A nanobody against gamma-glutamylcyclotransferase from Paraburkholderia

A protein surface without charged side chains has to be recognized by its shape and its neutral polar groups, and any such group that is shielded from water needs a new hydrogen-bond partner. This site on gamma-glutamylcyclotransferase from Paraburkholderia posed that problem across a patch of strands, loops and the end of a helix.

Target sequence: MTLTTRPDHFLYFAYGSNMCVGRLSAPERAPSTAVICSAYVAGRRLTFDKTSKDGSAKCDCEYTGNATDRVYGVVFEIHGSDKAALDRAEGKGYGYDALDIEVTAPTGPAVMLTYIATNKKAGLRPYDWYKQHVLDGASAANLPGDYISMIAAVESIPDSDDVRSARENAIRC

Starting nanobody sequence: QLQLVESGGGLVQAGGSMRLSCAASRNIRRYVMGWHRQAPGKQRELVAKIMFRAIVYADSVKGRFTISRDNTKNTVYLQMNSLKVEDTAVYYCAAGRPFSEEPYWGQGTQVTVSS

Folding the sequences together gives this model.
Amino acid sequence: MTLTTRPDHFLYFAYGSNMCVGRLSAPERAPSTAVICSAYVAGRRLTFDKTSKDGSAKCDCEYTGNATDRVYGVVFEIHGSDKAALDRAEGKGYGYDALDIEVTAPTGPAVMLTYIATNKKAGLRPYDWYKQHVLDGASAANLPGDYISMIAAVESIPDSDDVRSARENAIRC
Amino acid sequence: QLQLVESGGGLVQAGGSMRLSCAASRNIRRYVMGWHRQAPGKQRELVAKIMFRAIVYADSVKGRFTISRDNTKNTVYLQMNSLKVEDTAVYYCAAGRPFSEEPYWGQGTQVTVSS
Repeated sequence: MTLTTRPDHFLYFAYGSNMCVGRLSAPERAPSTAVICSAYVAGRRLTFDKTSKDGSAKCDCEYTGNATDRVYGVVFEIHGSDKAALDRAEGKGYGYDALDIEVTAPTGPAVMLTYIATNKKAGLRPYDWYKQHVLDGASAANLPGDYISMIAAVESIPDSDDVRSARENAIRC
Repeated sequence: QLQLVESGGGLVQAGGSMRLSCAASRNIRRYVMGWHRQAPGKQRELVAKIMFRAIVYADSVKGRFTISRDNTKNTVYLQMNSLKVEDTAVYYCAAGRPFSEEPYWGQGTQVTVSS
């Protein structure tokens, strides 16, 4: 076992807005969240094309099969009592599925929970606040500079829902 | 530019203990911090590394050495217990970005374990 957990905890690989610890650790999501390390998944690439009810794009960890493709992210440790809330926040069964994935961590390969998109659409764009959460989380985890630059180059749009935009922009990563 | 300064090395009897410290010139929270060692005539080898809460030890030191850090002091430690003559080496502190091959290195501190 290259990564171990405290009793009754599980490991979770986040590659999207949940890399923002302030967002993930909210009382309504996973307040037990602890940062373990950064990691990557090989043979996959980060895309912004998972559909959502608000009409914007969210991240996916898209299978490519190309050994040089990587999705970077953060490994968190979360108490099992937060799993149901995390599933609900991720829309499990409604655009994402939960599954185990092999990540490469500083400790070597490890298998853990992640969420993979089941509903995708070309041409969608993320909201500005969503992209900023992904960027802030990536920066806090010191992910590769060229990877962060690639995320920064993704086109995003303003969120016309002022209440949601204000709420999301207030989150500190 | 990140500067690393090791301290705490010296002479110790086999079976004894010693703690190394590595003071960094900047915040180390986001870095992979590590200890490596180089015995005479051998290549530098990983002893231990830490990133956030993930820790790796070389098999030869598991159960005897403990890496830790204090982010408020920008310092990483190596607690070495049950020392053996084979642990004699220059110990180097390293700091790197995750997934980077170009770490910053300290100048090293000598640890000598006598029988």

All structures and outcomes here were predicted by a computer model, and none was measured. Residues are numbered sequentially along each chain, without an antibody numbering scheme. Every mutation was made in the binder, and each trial was built on and compared with the best design so far.

Trial 1. Ala54Leu enlarged a CDR2 residue that lay against target Ile36 and Cys37 and shared a backbone hydrogen bond with Ile36. The modelled interface deteriorated, and the starting design was retained. Leucine kept those contacts and reached target Pro106 and Thr107, but binder Met51 lost target Ser38, and binder Val56 shifted from target Thr107 to Met1. The extra bulk may have cost its neighbours more than it gained.

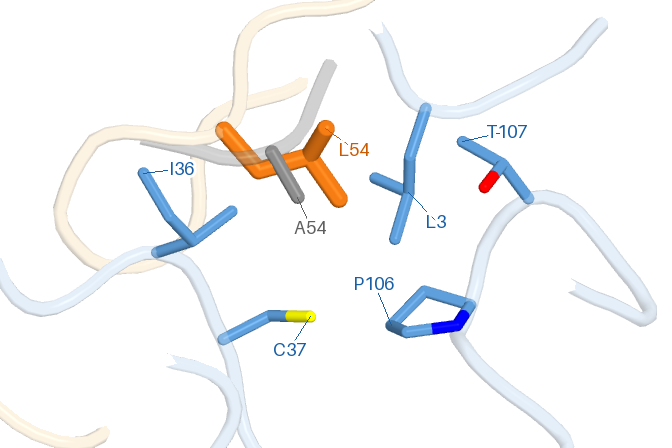
Ala54Leu beside target Ile36, Cys37, Pro106 and Thr107, with the old side chain gray, the new one orange and target residues blue. Dashes in these pictures mark polar contacts in a single prediction; the text goes by what most predictions agree on, which may be fewer bonds.

Trial 2. Met51Glu put a carboxylate in place of a CDR2 side chain that rested on target Cys37 and Ser38. The calculation favored this mutation, and it was carried forward. Glutamate kept both contacts and added hydrogen bonds to the backbone and side chain of Ser38, although binder Ala54 no longer packed against target Ile36. The gain probably came from satisfying polar groups that methionine had merely covered.

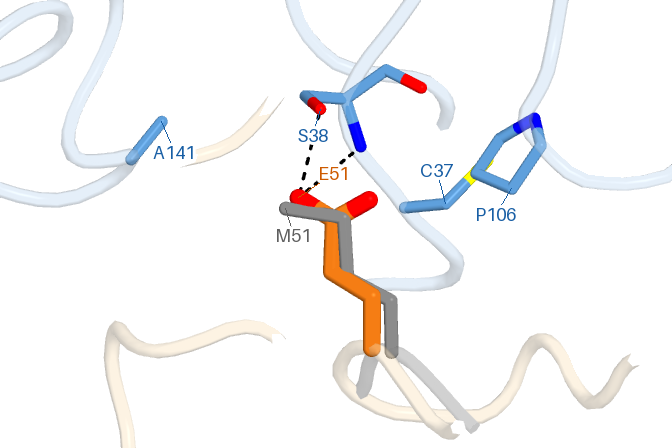
Met51Glu with target Cys37, Ser38, Pro106 and Ala141.

Trial 3. Arg97Lys exchanged one basic residue for another in CDR3, where arginine touched target Asn142 and hydrogen-bonded to it and to the backbone of Leu143. By the model, the variant was about as likely to bind as before, and it was not adopted. Lysine still touched Asn142 but made neither bond, and binder Arg30 lost its bond to target Ser139. These bonds apparently contributed little on balance.

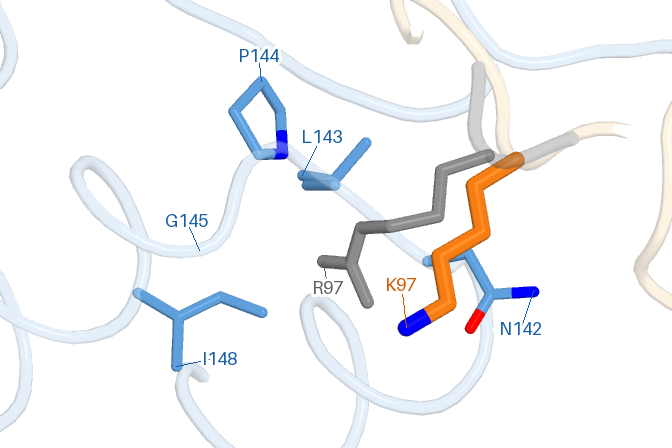
Arg97Lys near target Asn142, Leu143 and Pro144.

Trial 4. Arg30Phe, Tyr31Gly and Arg53Pro were made together. In CDR1, Arg30 had contacted target Ala140 and hydrogen-bonded to Ser139 and Asn142, while Tyr31 only grazed Asn142. In CDR2, Arg53 had lain against target Ile36 and paired with its backbone. The variant was strongly disfavored by the calculation and was dropped. It could not be placed reliably on the target, so its contacts were unknown. Proline lacks a backbone NH and may have disrupted the pairing, but no mutation could be blamed individually.

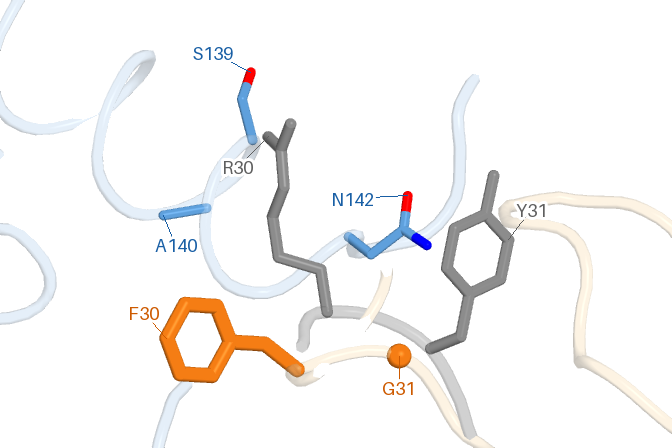
Arg30Phe and Tyr31Gly laid onto the earlier design's pose, beside target Ser139, Ala140 and Asn142.

Trial 5. Glu51Arg reversed the charge of the residue that touched target Cys37 and held Ser38 through hydrogen bonds. The model judged this variant far less likely to bind, and glutamate stayed. No dependable binding arrangement emerged. Arginine is longer and its side chain donates hydrogen bonds, so it probably fitted poorly where the serine called for an acceptor.

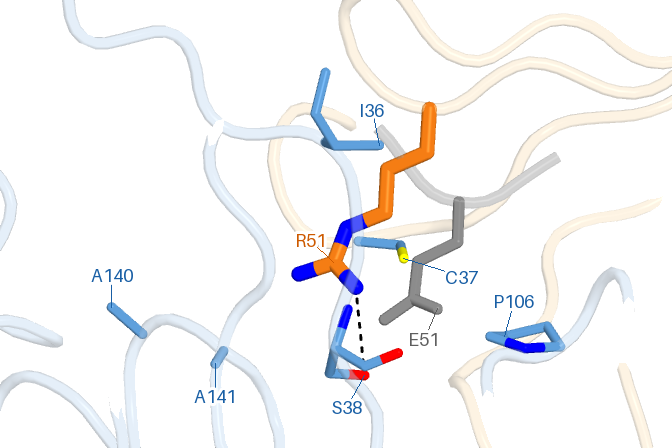
Glu51Arg among target Ile36, Cys37, Ser38 and Ala141.

Trial 6. Arg53Lys, Ile55Trp and Arg97Leu altered CDR2 and CDR3 at once. Arg53 had paired with target Ile36, Ile55 had brushed target Thr107, and Arg97 had bonded to target Asn142 and Leu143. The modelled interface deteriorated sharply, and the set was discarded. Lys53 kept the Ile36 contacts, Trp55 only skimmed target Met1 and Thr107, and Leu97 touched Asn142 without hydrogen bonds. Binder Ala54 also lost its backbone bond to Ile36. Weaker backbone pairing was a plausible cause, though it could not be traced to one mutation.

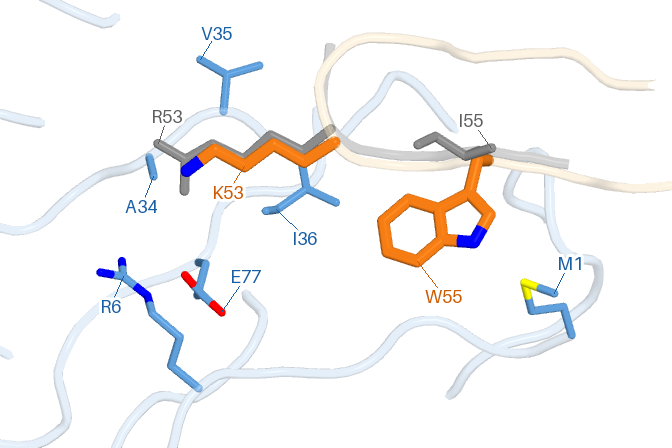
Arg53Lys and Ile55Trp with target Met1, Arg6, Ala34, Val35 and Ile36.

Trial 7. Arg53Trp replaced the arginine that lay on target Ile36, close to the like charge of target Arg6. The calculation strongly disfavored the change, and arginine was kept. Tryptophan removed the charge pairing and preserved the backbone bond, but neither it nor binder Phe52 now packed against Ile36. The rigid ring seemed to fit the strand less well than a flexible chain, outweighing any relief from repulsion.

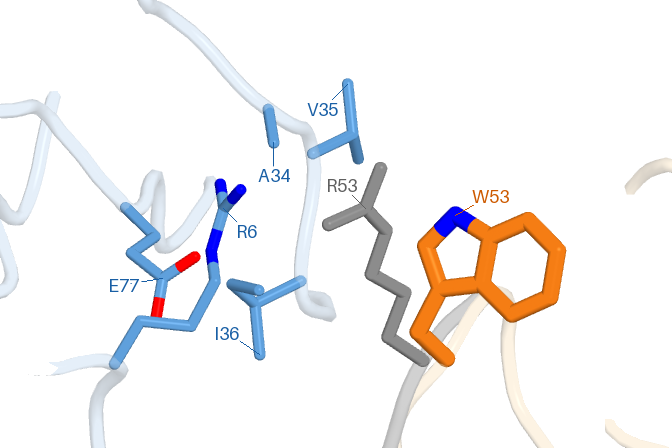
Arg53Trp near target Arg6, Ala34, Val35, Ile36 and Glu77.

Trial 8. Ala54Leu, Gly96Ser and Arg97Lys were combined. Ala54 had touched target Cys37 and bonded to the Ile36 backbone, Gly96 had no persistent contact, and Arg97 had bonded to target Asn142 and Leu143. This variant was more likely to bind, by the model, and became the best design so far. Leu54 nestled among target Leu3, Ile36, Cys37, Pro106 and Thr107, Ser96 made no lasting contact, and Lys97 simply touched Asn142. Binder Phe52 gained target Cys37 and binder Arg53 gained target Ala34 and Val35, while binder Glu51 and Val56 lost packing against Ser38 and Thr107, respectively. Broader nonpolar burial may have helped. However, Ala54Leu alone had been disfavored when the binder still carried Met51, and Arg97Lys alone had been neutral, so the benefit could have depended on Glu51, on Ser96 or on the combination.

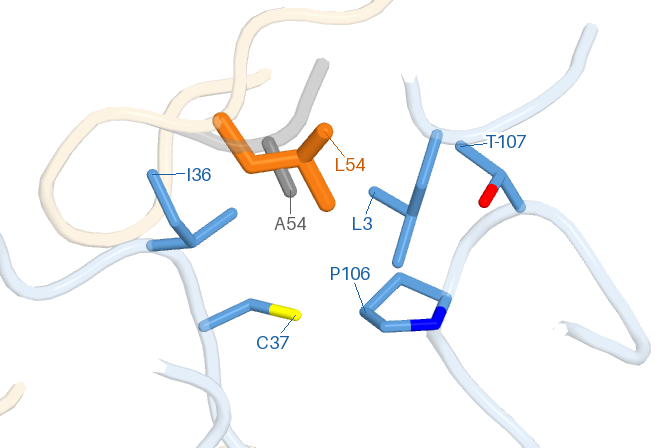
Ala54Leu among target Leu3, Ile36, Cys37, Pro106 and Thr107.

Trial 9. Arg53Ile shortened a residue that now ran along target Ala34, Val35 and Ile36, with backbone bonds to the latter two. The modelled interface deteriorated greatly, and the mutation was rejected. Isoleucine touched only Ile36 and made neither bond. As with tryptophan, bulk near the backbone probably kept the residue from lying closely along the target strand.

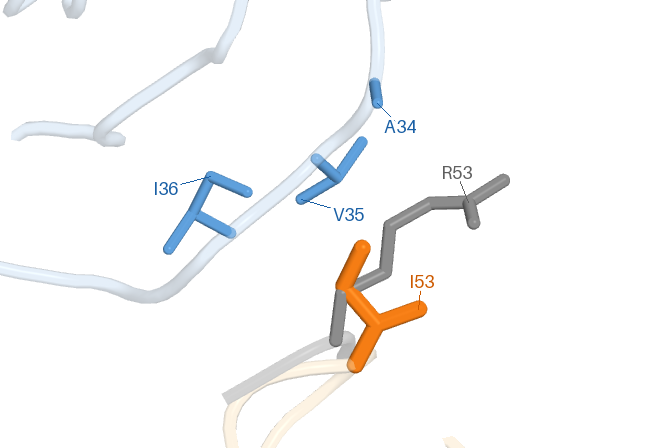
Arg53Ile beside target Ala34, Val35 and Ile36.

Trial 10. Glu51Leu placed a hydrocarbon where glutamate touched target Cys37 and hydrogen-bonded to Ser38. Binding became far less likely, by the model, so glutamate remained. Leucine retained only the Cys37 contact, and binder Pro98 also lost touch with Ser38. Taken with methionine and arginine, this suggested that the position needed a hydrogen-bond acceptor and that packing was no substitute.

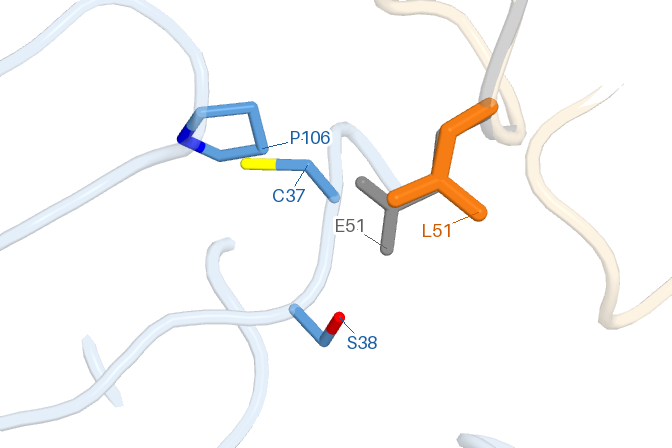
Glu51Leu with target Cys37, Ser38 and Pro106.

Trial 11. Phe52Pro, Tyr57Leu and Phe99Thr replaced three aromatic residues. Phe52 had contacted target Val35, Cys37 and Ala141, and Tyr57 had just reached target Met1. Phe99, in CDR3, had sat among target Ser38, Ala39, Tyr40, Tyr72 and Pro144. The variant was heavily disfavored by the calculation and was set aside. The model found no reliable placement for it. Loss of the two well-packed phenylalanines was a likely reason, although the individual effects were not separated.

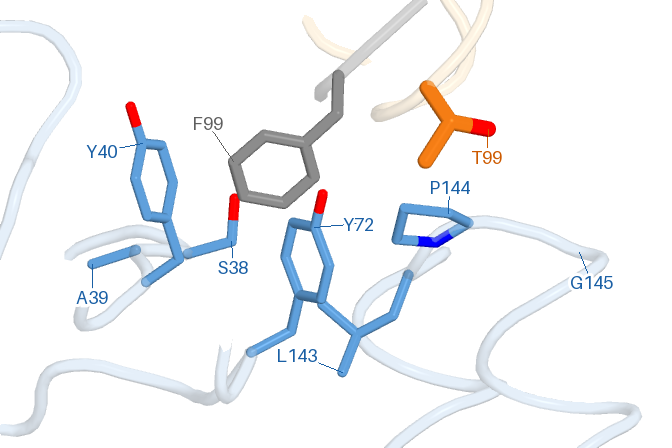
Phe99Thr laid onto the earlier design's pose, with target Ser38, Ala39, Tyr40, Tyr72 and Pro144.

Trial 12. Tyr57Asn put a small amide in place of the ring that grazed target Met1. The modelled interface was essentially unchanged, and tyrosine was retained. Asparagine made no consistent contact with the target, which suggested that the glancing contact had mattered little.

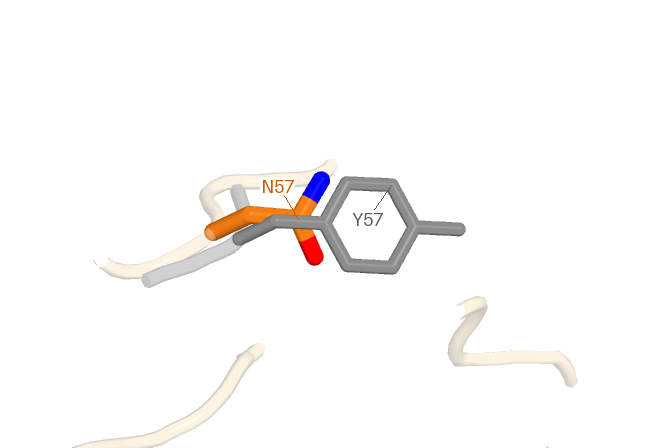
Tyr57Asn, with no target residue near enough to be drawn.

Trial 13. Phe52Ile substituted a branched aliphatic group for the ring that lay against target Val35, Cys37 and Ala141. The model rated the variant much less likely to bind, and phenylalanine stayed. Isoleucine touched target Val35 and Ile36 but missed Cys37 and Ala141. Hydrophobicity alone was apparently insufficient, perhaps because the ring was needed to span the gap from strand to helix.

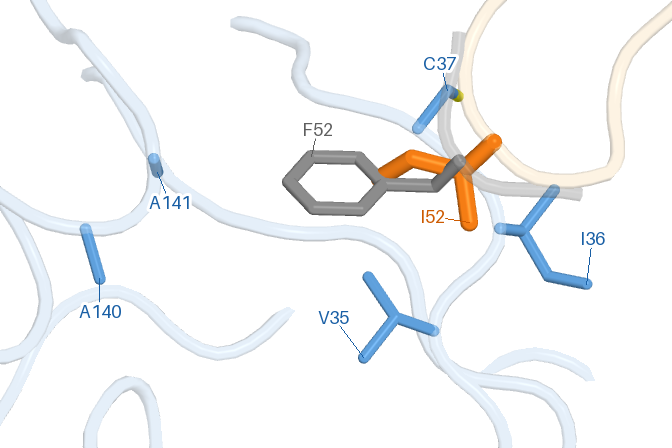
Phe52Ile among target Val35, Ile36, Cys37, Ala140 and Ala141.

Trial 14. Arg29Gly, Phe52Leu and Tyr57Arg came together. Arg29, in CDR1, had no stable target contact, Phe52 had bridged target Val35, Cys37 and Ala141, and Tyr57 had lightly touched target Met1. The calculation disfavored the set by a wide margin, and it was not kept. No trustworthy model of the complex resulted. Removal of the Phe52 ring would fit the preceding trial, but the other mutations may have contributed.

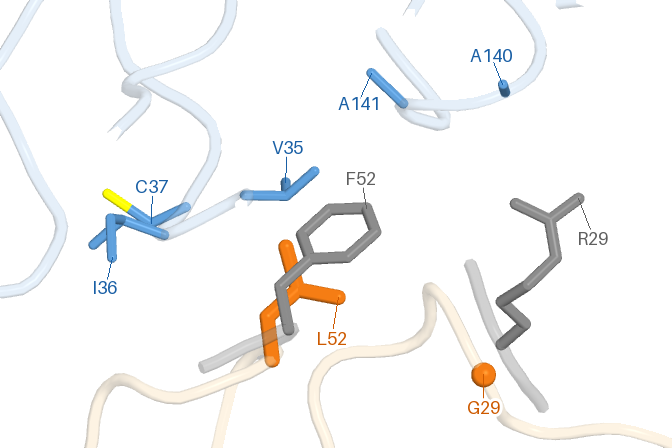
Phe52Leu and Arg29Gly with target Val35, Ile36, Cys37, Ala140 and Ala141.

Trial 15. Arg30Asn shortened a CDR1 residue that touched target Ala140 and Asn142, bonded to the backbone of target Ser139, and bonded through its own backbone to Asn142. The modelled interface improved, and the mutation was kept. Asparagine preserved these interactions and added hydrogen bonds to the Ala140 backbone and to Asn142, although binder Phe52 lost target Cys37. A compact amide, able both to donate and to accept, probably matched the polar groups at the helix end better than arginine did.

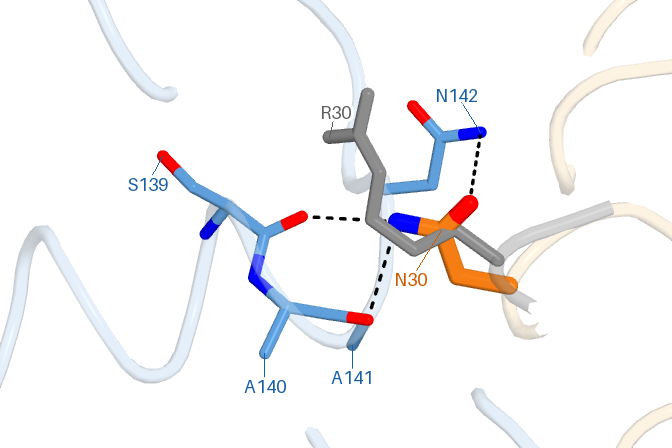
Arg30Asn beside target Ser139, Ala140, Ala141 and Asn142.

The best design overall came from trial 15 and differed from the start by Arg30Asn, Met51Glu, Ala54Leu, Gly96Ser and Arg97Lys. By the model, it was far more likely to bind than the starting design, and its interface was predicted with confidence.

Final nanobody sequence: QLQLVESGGGLVQAGGSMRLSCAASRNIRNYVMGWHRQAPGKQRELVAKIEFRLIVYADSVKGRFTISRDNTKNTVYLQMNSLKVEDTAVYYCAASKPFSEEPYWGQGTQVTVSS

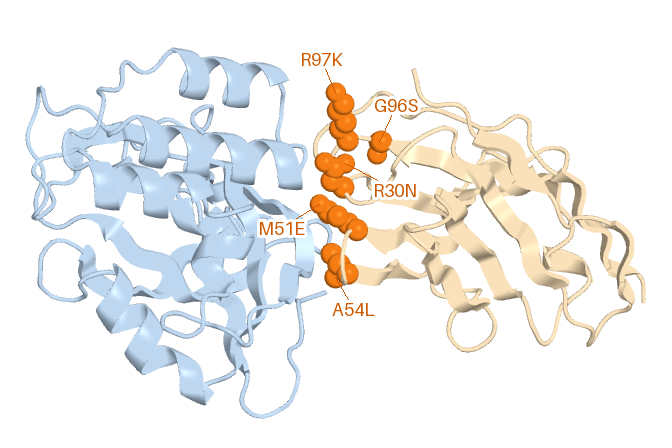
The whole final complex, with the target pale blue, the binder pale orange and the side chains that differ from the start as orange spheres.

The predictions favored a binder whose CDR2 lay closely along the target strand from Ala34 to Ser38. On the binder, this meant an acceptor, glutamate, at position 51 facing target Ser38, a phenylalanine at 52 reaching from strand to helix, and a long, flexible arginine at 53 with its backbone paired to the strand. Leucine at 54 filled a largely nonpolar patch but was favored only alongside other mutations. Outside CDR2, the calculation preferred a small amide at binder position 30 against the helix end. Binder Phe99 packed broadly near target Tyr40, Tyr72 and Pro144, though it was never varied alone, while position 97 tolerated lysine and 57 tolerated asparagine. The predictions argued against a nonpolar or positive residue at 51, loss of the ring at 52, and a branched or bulky aromatic side chain at 53.